# A minibinder against a Bacillota GNAT acetyltransferase

The binder covers a target surface made of two helices, the glycine-rich loop leading into one of them, neighbouring strands and the N-terminus. The target is a GNAT-family acetyltransferase from Bacillota.

Target sequence: MQSLETLTERDFDSVWEIMEESFPRDERRSREAQRKILDVSWYHLYGYRAHGELMAFLAVWEFDTFLFVEHFAVRKSCRNGGLGAVLLTQLTTQSRKPVILEVELPTGELEARRIAFYERNGFVMNPFEYMQPAMGEDRHAIPLRIMSYPKRLLADEFETMRDVLYCHVYRQK

The starting design, an 80-residue helical minibinder: QETFRELFKKYGSKFLLDFFKNSVIDYKDAGGEDPERFKFLLELFKDNGVDLEKLKDDFRKIFEDNGLDFEKFEEVMKKV

Structure prediction before any mutation:
């Protein structure tokens, strides 16, 4: 039986490898800054390991009223074979809090498929404009959208959630 | 955290088949070209006590309903 494995600092190199192949620079920190995030006690890395190799991970911030999935990636060689849905289902069925994530705007086929994937897994698109703040001095802010599980956020819930992310994840003032 | 085995025990084969159906849709949307991508999902099913052979006809129907060739997927099942 495979369950979500809690990852530690010794898994960082493997997590970074998947992160680097999966996210453009503006959607991830520098390697050094990302390693420091591991010291934050409400930041959790979970993963799926097969045959000794890390195949996928979830990077989750646990806040009082919601979970934020900052990064979720499956190793390129095994994407689109159900493994991502396994991890996501384990997270959403165990969570007693809403689960929040950012998606790229559906300007292309890949972005639209990612949204469709989340919708099949019980996430709902929110209608609010959202900017991911820059993830570091050499990064840019990018327009994204918020998807939430299991329900769409009310406007005041969205604003509260955004303020929490800006303050604690992206460290805006 | 609730494991996949616990979910399968709680909801039975209906849960597993619905889950697989959604995964096949994701696979189709990504091009549907390489059924080896299901290797780890099938291993997970088997490790959690699922008898893949008993579900073969259900898996075939799901593939065929999505316009996908089941023969190559069946070869992957045999390897697991």
């Amino acid at each position: 039986m495979q369950s979500l494995e809690t990852l530690t600092e010794r898994d960082f190199d493997s997590v970074w490898e998947i992160m680097e192949e999966s996210f453009p620079r503006d959607e991830r920190r520098s390697r050094e800054a990302q390693r420091k995030i591991l010291d934050v006690s409400w930041y959790h890395l979970y993963g799926y390991r097969a045959h000794g190799e890390l195949m996928a991970f979830l990077a989750v911030w646990e806040f009082d009223t919601f979970l934020f999935v900052e990064h979720f990636a499956v190793r390129k060689s095994c994407r689109n074979g159900g493994l991502g849905a396994v991890l996501l289902t384990q997270l959403t069925t165990q969570s007693r809090k809403p689960v929040i994530l950012e998606v790229e705007l559906p300007t292309g086929e890949l972005e639209a498929r990612r949204i469709a994937f989340y919708e099949r897994n019980g996430f709902v698109m929110n209608p609010f404009e959202y900017m991911q703040p820059a993830m570091g001095e050499d990064r840019h802010a990018i327009p994204l959208r918020i998807m939430s599980y299991p329900k769409r956020l009310l406007a005041d819930e969205f604003e509260t959630m955004r303020d929490v992310l800006y303050c604690h994840v992206y460290r805006q003032k | 955290q609730e494991t996949f085995r616990e979910l399968f025990k709680k909801y039975g084969s209906k849960f597993l088949l619905d889950f697989f159906k959604n995964s096949v849709i994701d696979y189709k949307d990504a091009g549907g070209e390489d059924p080896e991508r299901f290797k780890f999902l099938l291993e997970l099913f088997k490790d959690n006590g699922v008898d893949l052979e008993k579900l073969k006809d259900d898996f075939r129907k799901i593939f065929e309903d999505n316009g996908l060739d089941f023969e190559k997927f069946e070869e992957v099942m045999k390897k697991v």

All structures and binding outcomes here are computer predictions, not measurements.

## 1. Leu7→Tyr + Asp26→Gln

Predicted affinity decreases sharply from the starting design. In the original, Leu7 of the binder's first helix rests on target Thr93, while Asp26 of its second helix lies against target Phe117 and forms a salt bridge with Arg120. Glutamine lacks the charge for that bridge, but the mutant cannot be placed reliably, and either edit could be responsible.

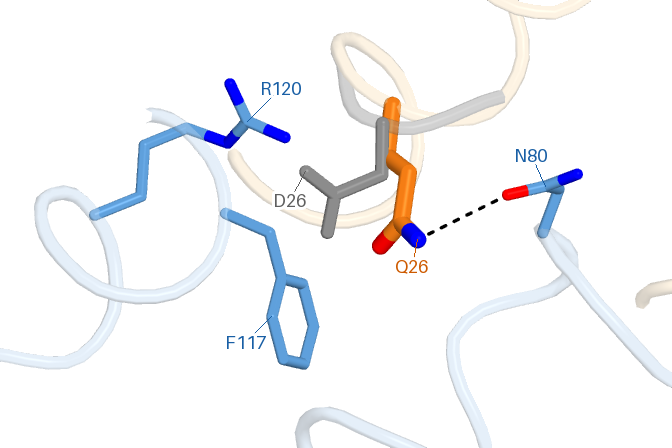
Asp26→Gln near target Asn80, Phe117 and Arg120, with the old side chain gray, the new one orange and target residues blue. In every panel, a dashed line is a polar contact in that particular model; the text counts only contacts that most of the models share.

## 2. Asp26→Glu + Ala30→Asp

This mutant is expected to be a much weaker binder than the current lead. Glu26 preserves the contacts with target Phe117 and Arg120. Asp30, in the second helix, keeps alanine's contact with target Asn80, adding a hydrogen bond to it and a salt bridge to Arg113. These apparently favorable contacts leave the loss unexplained.

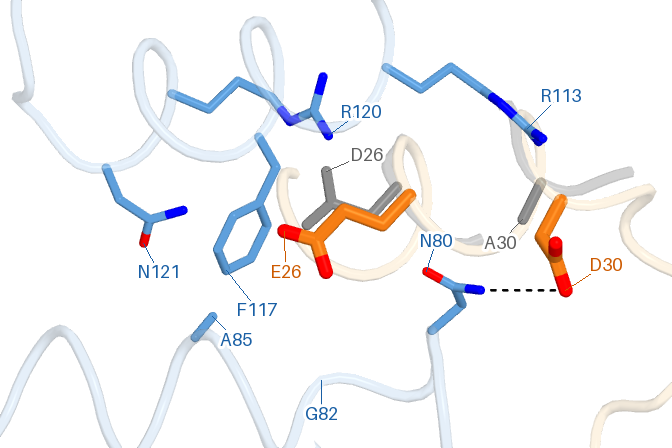
Asp26→Glu + Ala30→Asp beside target Asn80, Arg113, Phe117 and Arg120.

## 3. Phe19→Tyr

Predicted affinity decreases steeply. Phe19, in the binder's second helix, sits against target Ala85 and Val86, and with tyrosine no dependable complex emerges. The added hydroxyl may be too polar or bulky for this nonpolar patch.

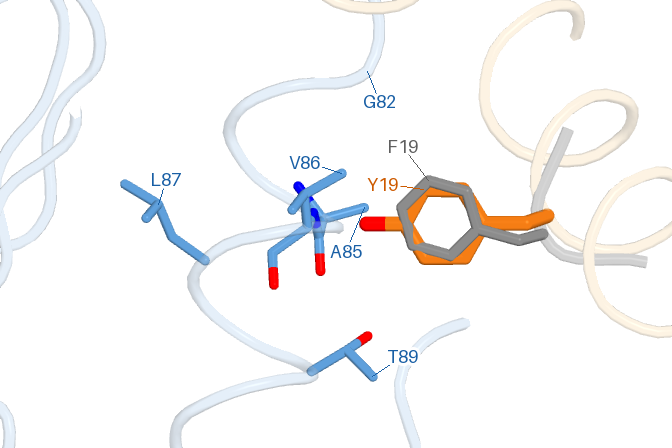
Phe19→Tyr near target Ala85, Val86 and Thr89.

## 4. Ala30→Gln + Phe38→Trp

A far weaker binder is expected. The binder's Ala30 and third-helix Phe38 normally meet the target loop at Asn80 and Gly81, respectively. Both edits add bulk and might crowd that loop, though the mutant's placement is too uncertain to tell.

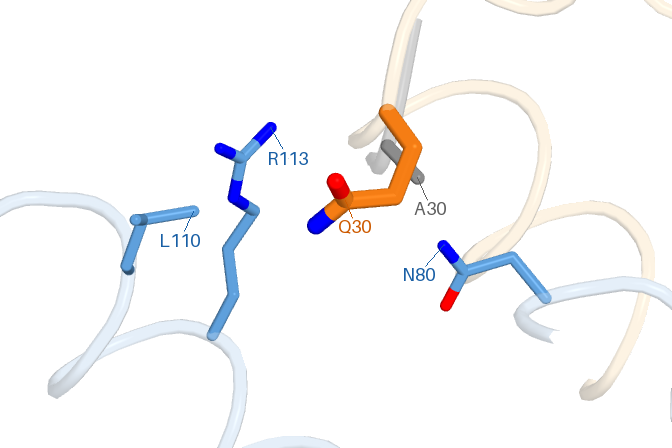
Ala30→Gln near target Asn80, Leu110 and Arg113.

## 5. Arg37→Lys

Predicted affinity is essentially unchanged, and the edit is not kept. From the third helix, Arg37 hydrogen-bonds to the backbone of target Lys76 and Arg79. Lysine retains the charge but only grazes that loop, while binder Phe40 gains contact with target Leu83. The arginine's hydrogen bonds therefore seem dispensable.

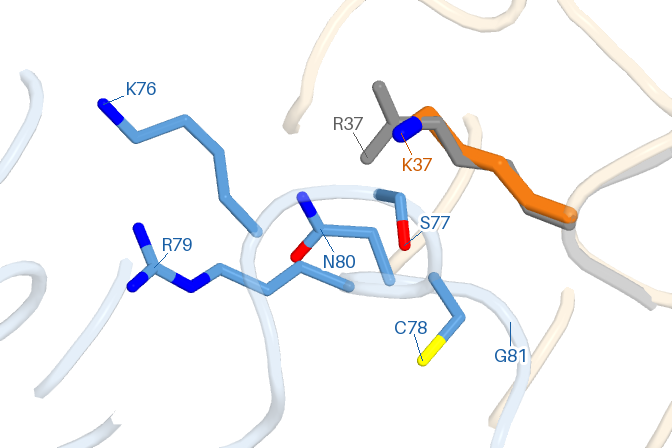
Arg37→Lys along the target loop from Lys76 to Gly81.

## 6. Phe40→Pro

The mutant is expected to be a weaker binder. Phe40, in the third helix, nestles against target Ala50, Met55 and Cys78. Proline hardly reaches the target and may also distort the helix. A new contact between binder Leu44 and target Tyr48 apparently cannot compensate.

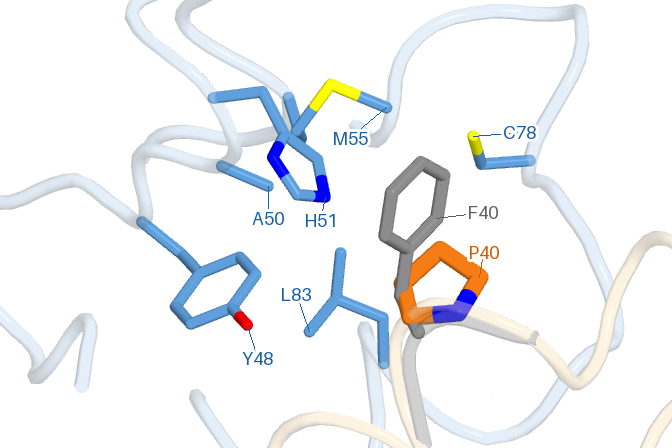
Phe40→Pro facing target Tyr48, Ala50, Met55, Cys78 and Leu83.

## 7. Phe4→His + Glu43→Thr

Here predicted affinity decreases greatly. In the first helix, Phe4 only brushes target Val86 and Gln90, whereas histidine packs against both and hydrogen-bonds to Gln90 and the Val86 backbone. In the third helix, threonine loses Glu43's hydrogen bond to target His51. That loss may matter, as may the cost of burying a polar histidine.

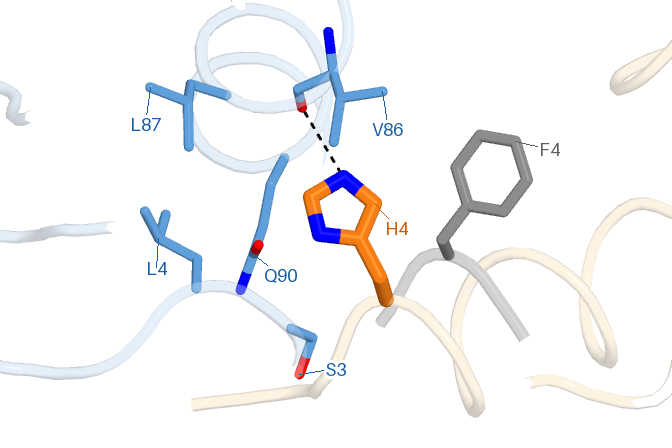
Phe4→His beside target Val86 and Gln90.

## 8. Glu2→Leu + Leu44→Phe

Expected binding strength stays about level, so the current lead stands. Near the binder's N-terminus, Glu2 skims the target, while Leu2 makes a backbone hydrogen bond to target Thr93. In the third helix, Phe44 keeps leucine's contact with target Val86 but loses Gln2. The edits may be individually neutral or may cancel.

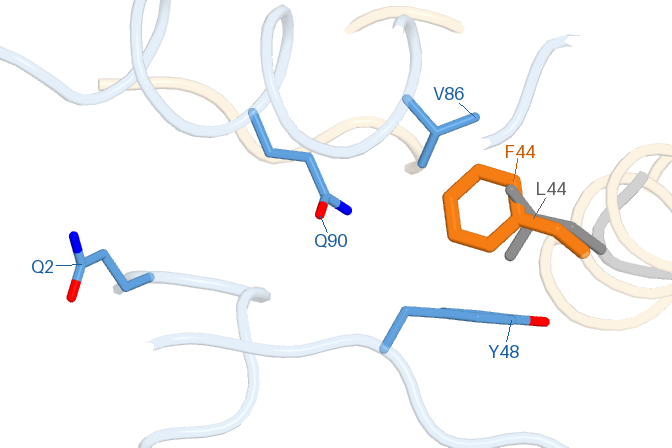
Leu44→Phe near target Gln2, Tyr48, Val86 and Gln90.

## 9. Gln1→Met + Ala30→Pro

There is a large decrease in predicted affinity. At the binder's tip, Gln1 touches target Gln94, and methionine also reaches Leu4 and Tyr46. Pro30 loses target Asn80, binder Asp29 switches its salt bridge from target Arg120 to Arg113, and binder Arg37 releases the target Arg79 backbone. Proline plausibly distorts the second helix, though its effect is not isolated.

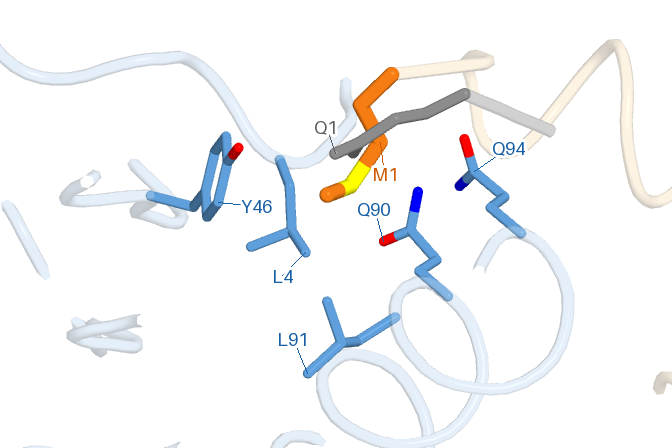
Gln1→Met among target Leu4, Tyr46, Leu91 and Gln94.

## 10. Asn22→Glu

This edit is expected to make a much weaker binder. Asn22, in the second helix, lies against target Arg120. Despite its complementary charge, glutamate makes only glancing contact there. Another acid near binder Asp26 and Asp29 may be unfavorable.

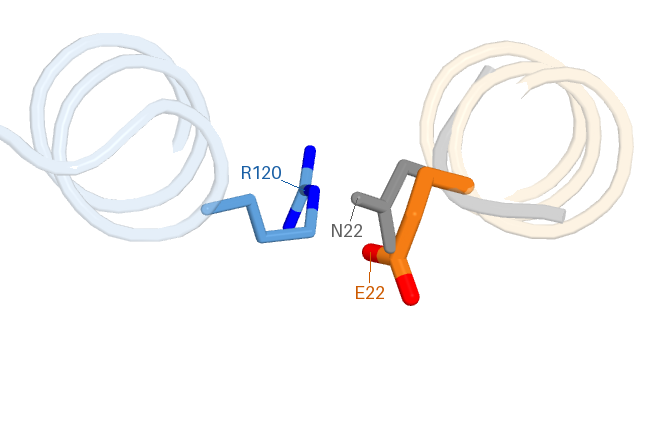
Asn22→Glu beside target Arg120.

## 11. Arg37→Glu + Phe38→Thr

Predicted affinity again decreases heavily. The edits reverse the charge facing the target's Lys76–Arg79 loop and remove the ring covering its Gly81. No reliable binding arrangement results, so neither edit can be singled out.

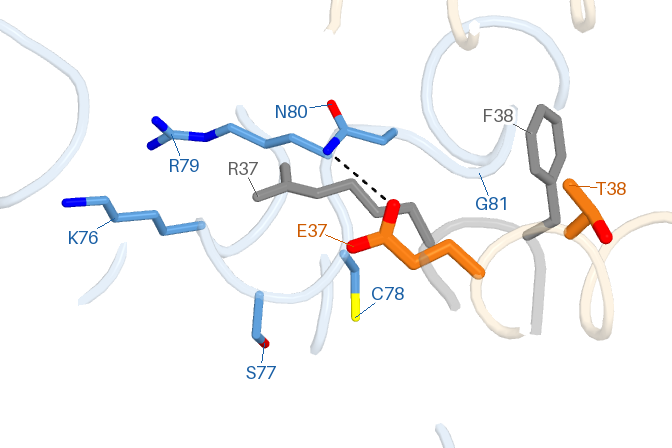
Arg37→Glu + Phe38→Thr at the target loop from Lys76 to Gly81.

## 12. Gln1→Met + Phe15→Trp

Predicted affinity increases greatly, and this mutant becomes the current lead. Met1 extends beyond target Gln94 to Leu4, Tyr46 and Leu91, which suit its flexible, nonpolar chain. In the second helix, Phe15 scarcely meets target Thr89, but the larger tryptophan covers Thr89 and Thr93 and hydrogen-bonds to the latter. Binder Leu7 and Tyr11 also gain contacts with target Gln90 and Thr93, respectively.

Either edit could drive the gain. Methionine's presence here does suggest that proline caused the loss in mutant 9.

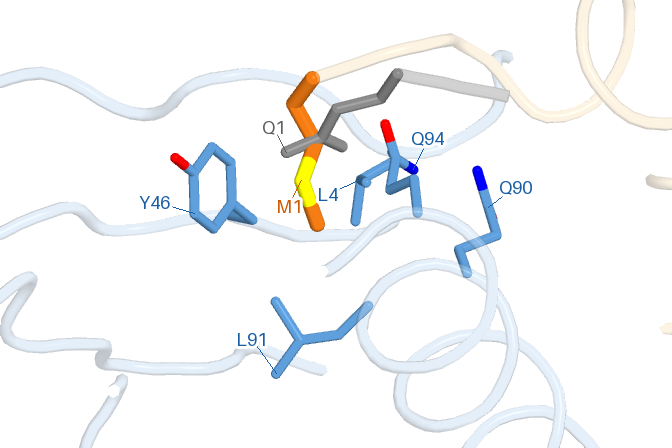
Gln1→Met near target Leu4, Tyr46, Gln90, Leu91 and Gln94.

## 13. Asn22→Asp + Ala30→Thr

Relative to the current lead, a far weaker binder is expected. Asp22 trades asparagine's hydrogen bond to the target Arg120 backbone for a salt bridge with that residue and a hydrogen bond to Asn121. Thr30 touches target Arg113 as well as Asn80. However, binder Asp26 and Asp29 both lose their bridges to target Arg120, suggesting that the new acid displaces existing partners.

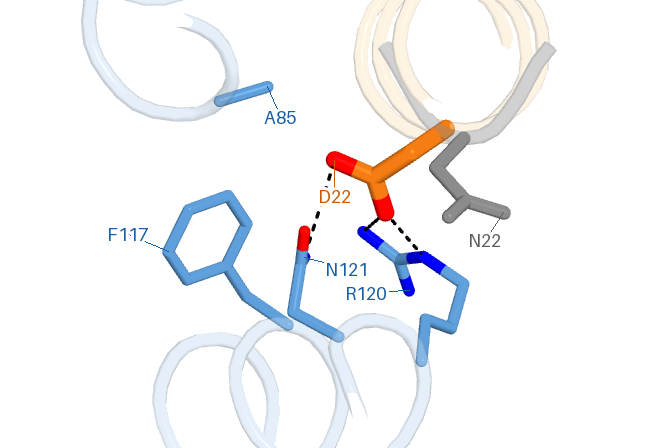
Asn22→Asp near target Phe117, Arg120 and Asn121.

## 14. Phe40→Tyr

Predicted affinity holds roughly steady, and the current lead keeps phenylalanine. Tyrosine retains contact with target Ala50, Met55, Cys78 and Leu83, exchanges His51 for Met1, and adds a hydrogen bond involving backbone with Tyr48. Either aromatic ring seems to fill this site adequately.

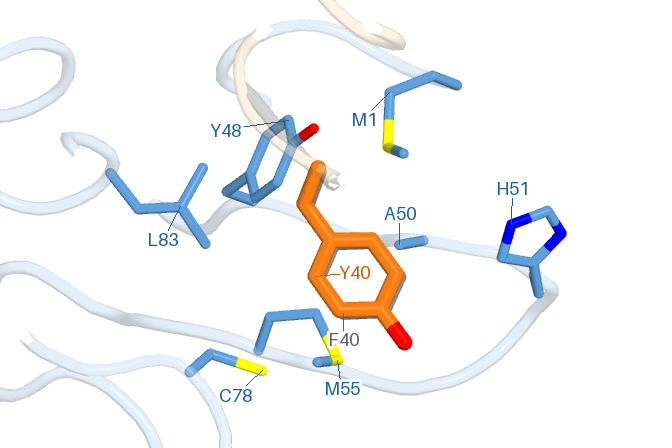
Phe40→Tyr among target Tyr48, Ala50, Met55, Cys78 and Leu83.

## 15. Phe19→Ile

The mutant is expected to be a stronger binder and becomes the current lead. Phe19 rests on target Val86 and Thr89, and isoleucine also reaches Ala85. Its compact, nonpolar shape probably fits this helix face better, even though binder Trp15 loses its packing against target Thr93 and binder Leu41 leaves target Val86.

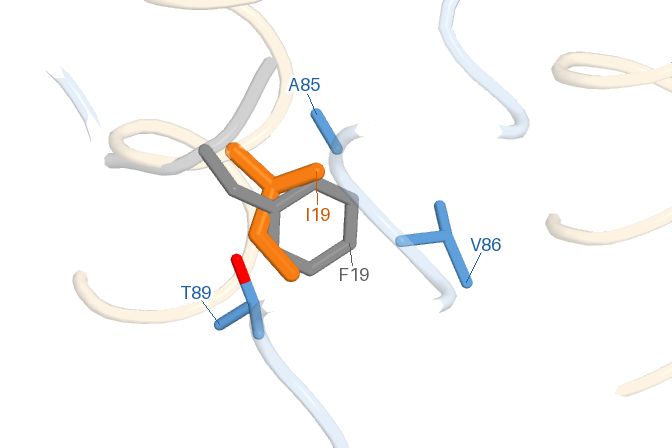
Phe19→Ile against target Ala85, Val86 and Thr89.

## 16. Ile19→Thr + Asp26→Glu

Predicted affinity decreases, so neither edit is retained. The smaller, more polar Thr19 keeps target Val86 and Thr89 but loses Ala85. Glu26 stays on target Phe117 and reaches Asn80, yet gives up the Arg120 salt bridge. Both losses could contribute.

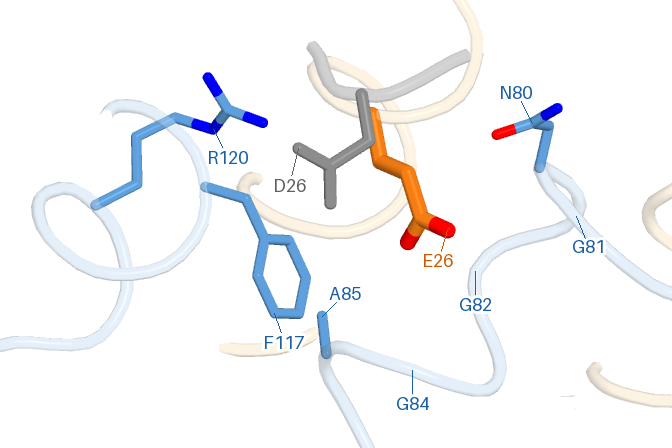
Asp26→Glu near target Asn80, Phe117 and Arg120.

## The final design and what the target favors

The best design is mutant 15, carrying Gln1→Met + Phe15→Trp + Phe19→Ile. It is confidently modelled and expected to be a much stronger binder than the starting design.

Final sequence: METFRELFKKYGSKWLLDIFKNSVIDYKDAGGEDPERFKFLLELFKDNGVDLEKLKDDFRKIFEDNGLDFEKFEEVMKKV

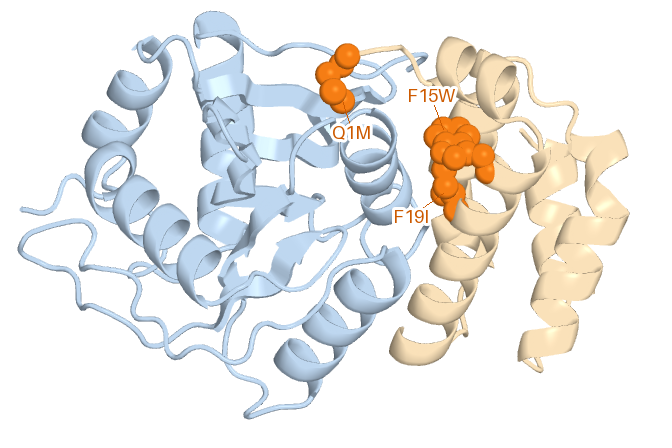
The final complex, with the target pale blue, the binder pale orange and side chains that differ from the start as orange spheres.

The predictions favor well-fitted hydrophobic side chains around the target's Ala85–Gln94 helix. Binder Met1 and Trp15 are favored as a pair, reaching target Leu4, Tyr46 and Leu91, and Thr89 and Thr93, respectively. Binder position 19 does best with the compact, nonpolar isoleucine. Position 40 suits an aromatic ring against target Met55 and Cys78, while position 37 accepts either arginine or lysine.

Around target Arg120, the predictions favor keeping the binder's neutral Asn22 alongside Asp26 and Asp29. Binder Ala30 and Phe38 at the target loop, and Glu43 at target His51, are also worth retaining, although none was changed alone. They disfavor an acid at binder position 22, tyrosine at 19 and proline within the contacting helices. Extra hydrogen bonds or salt bridges are not enough to signal higher predicted affinity, especially when they displace existing ones.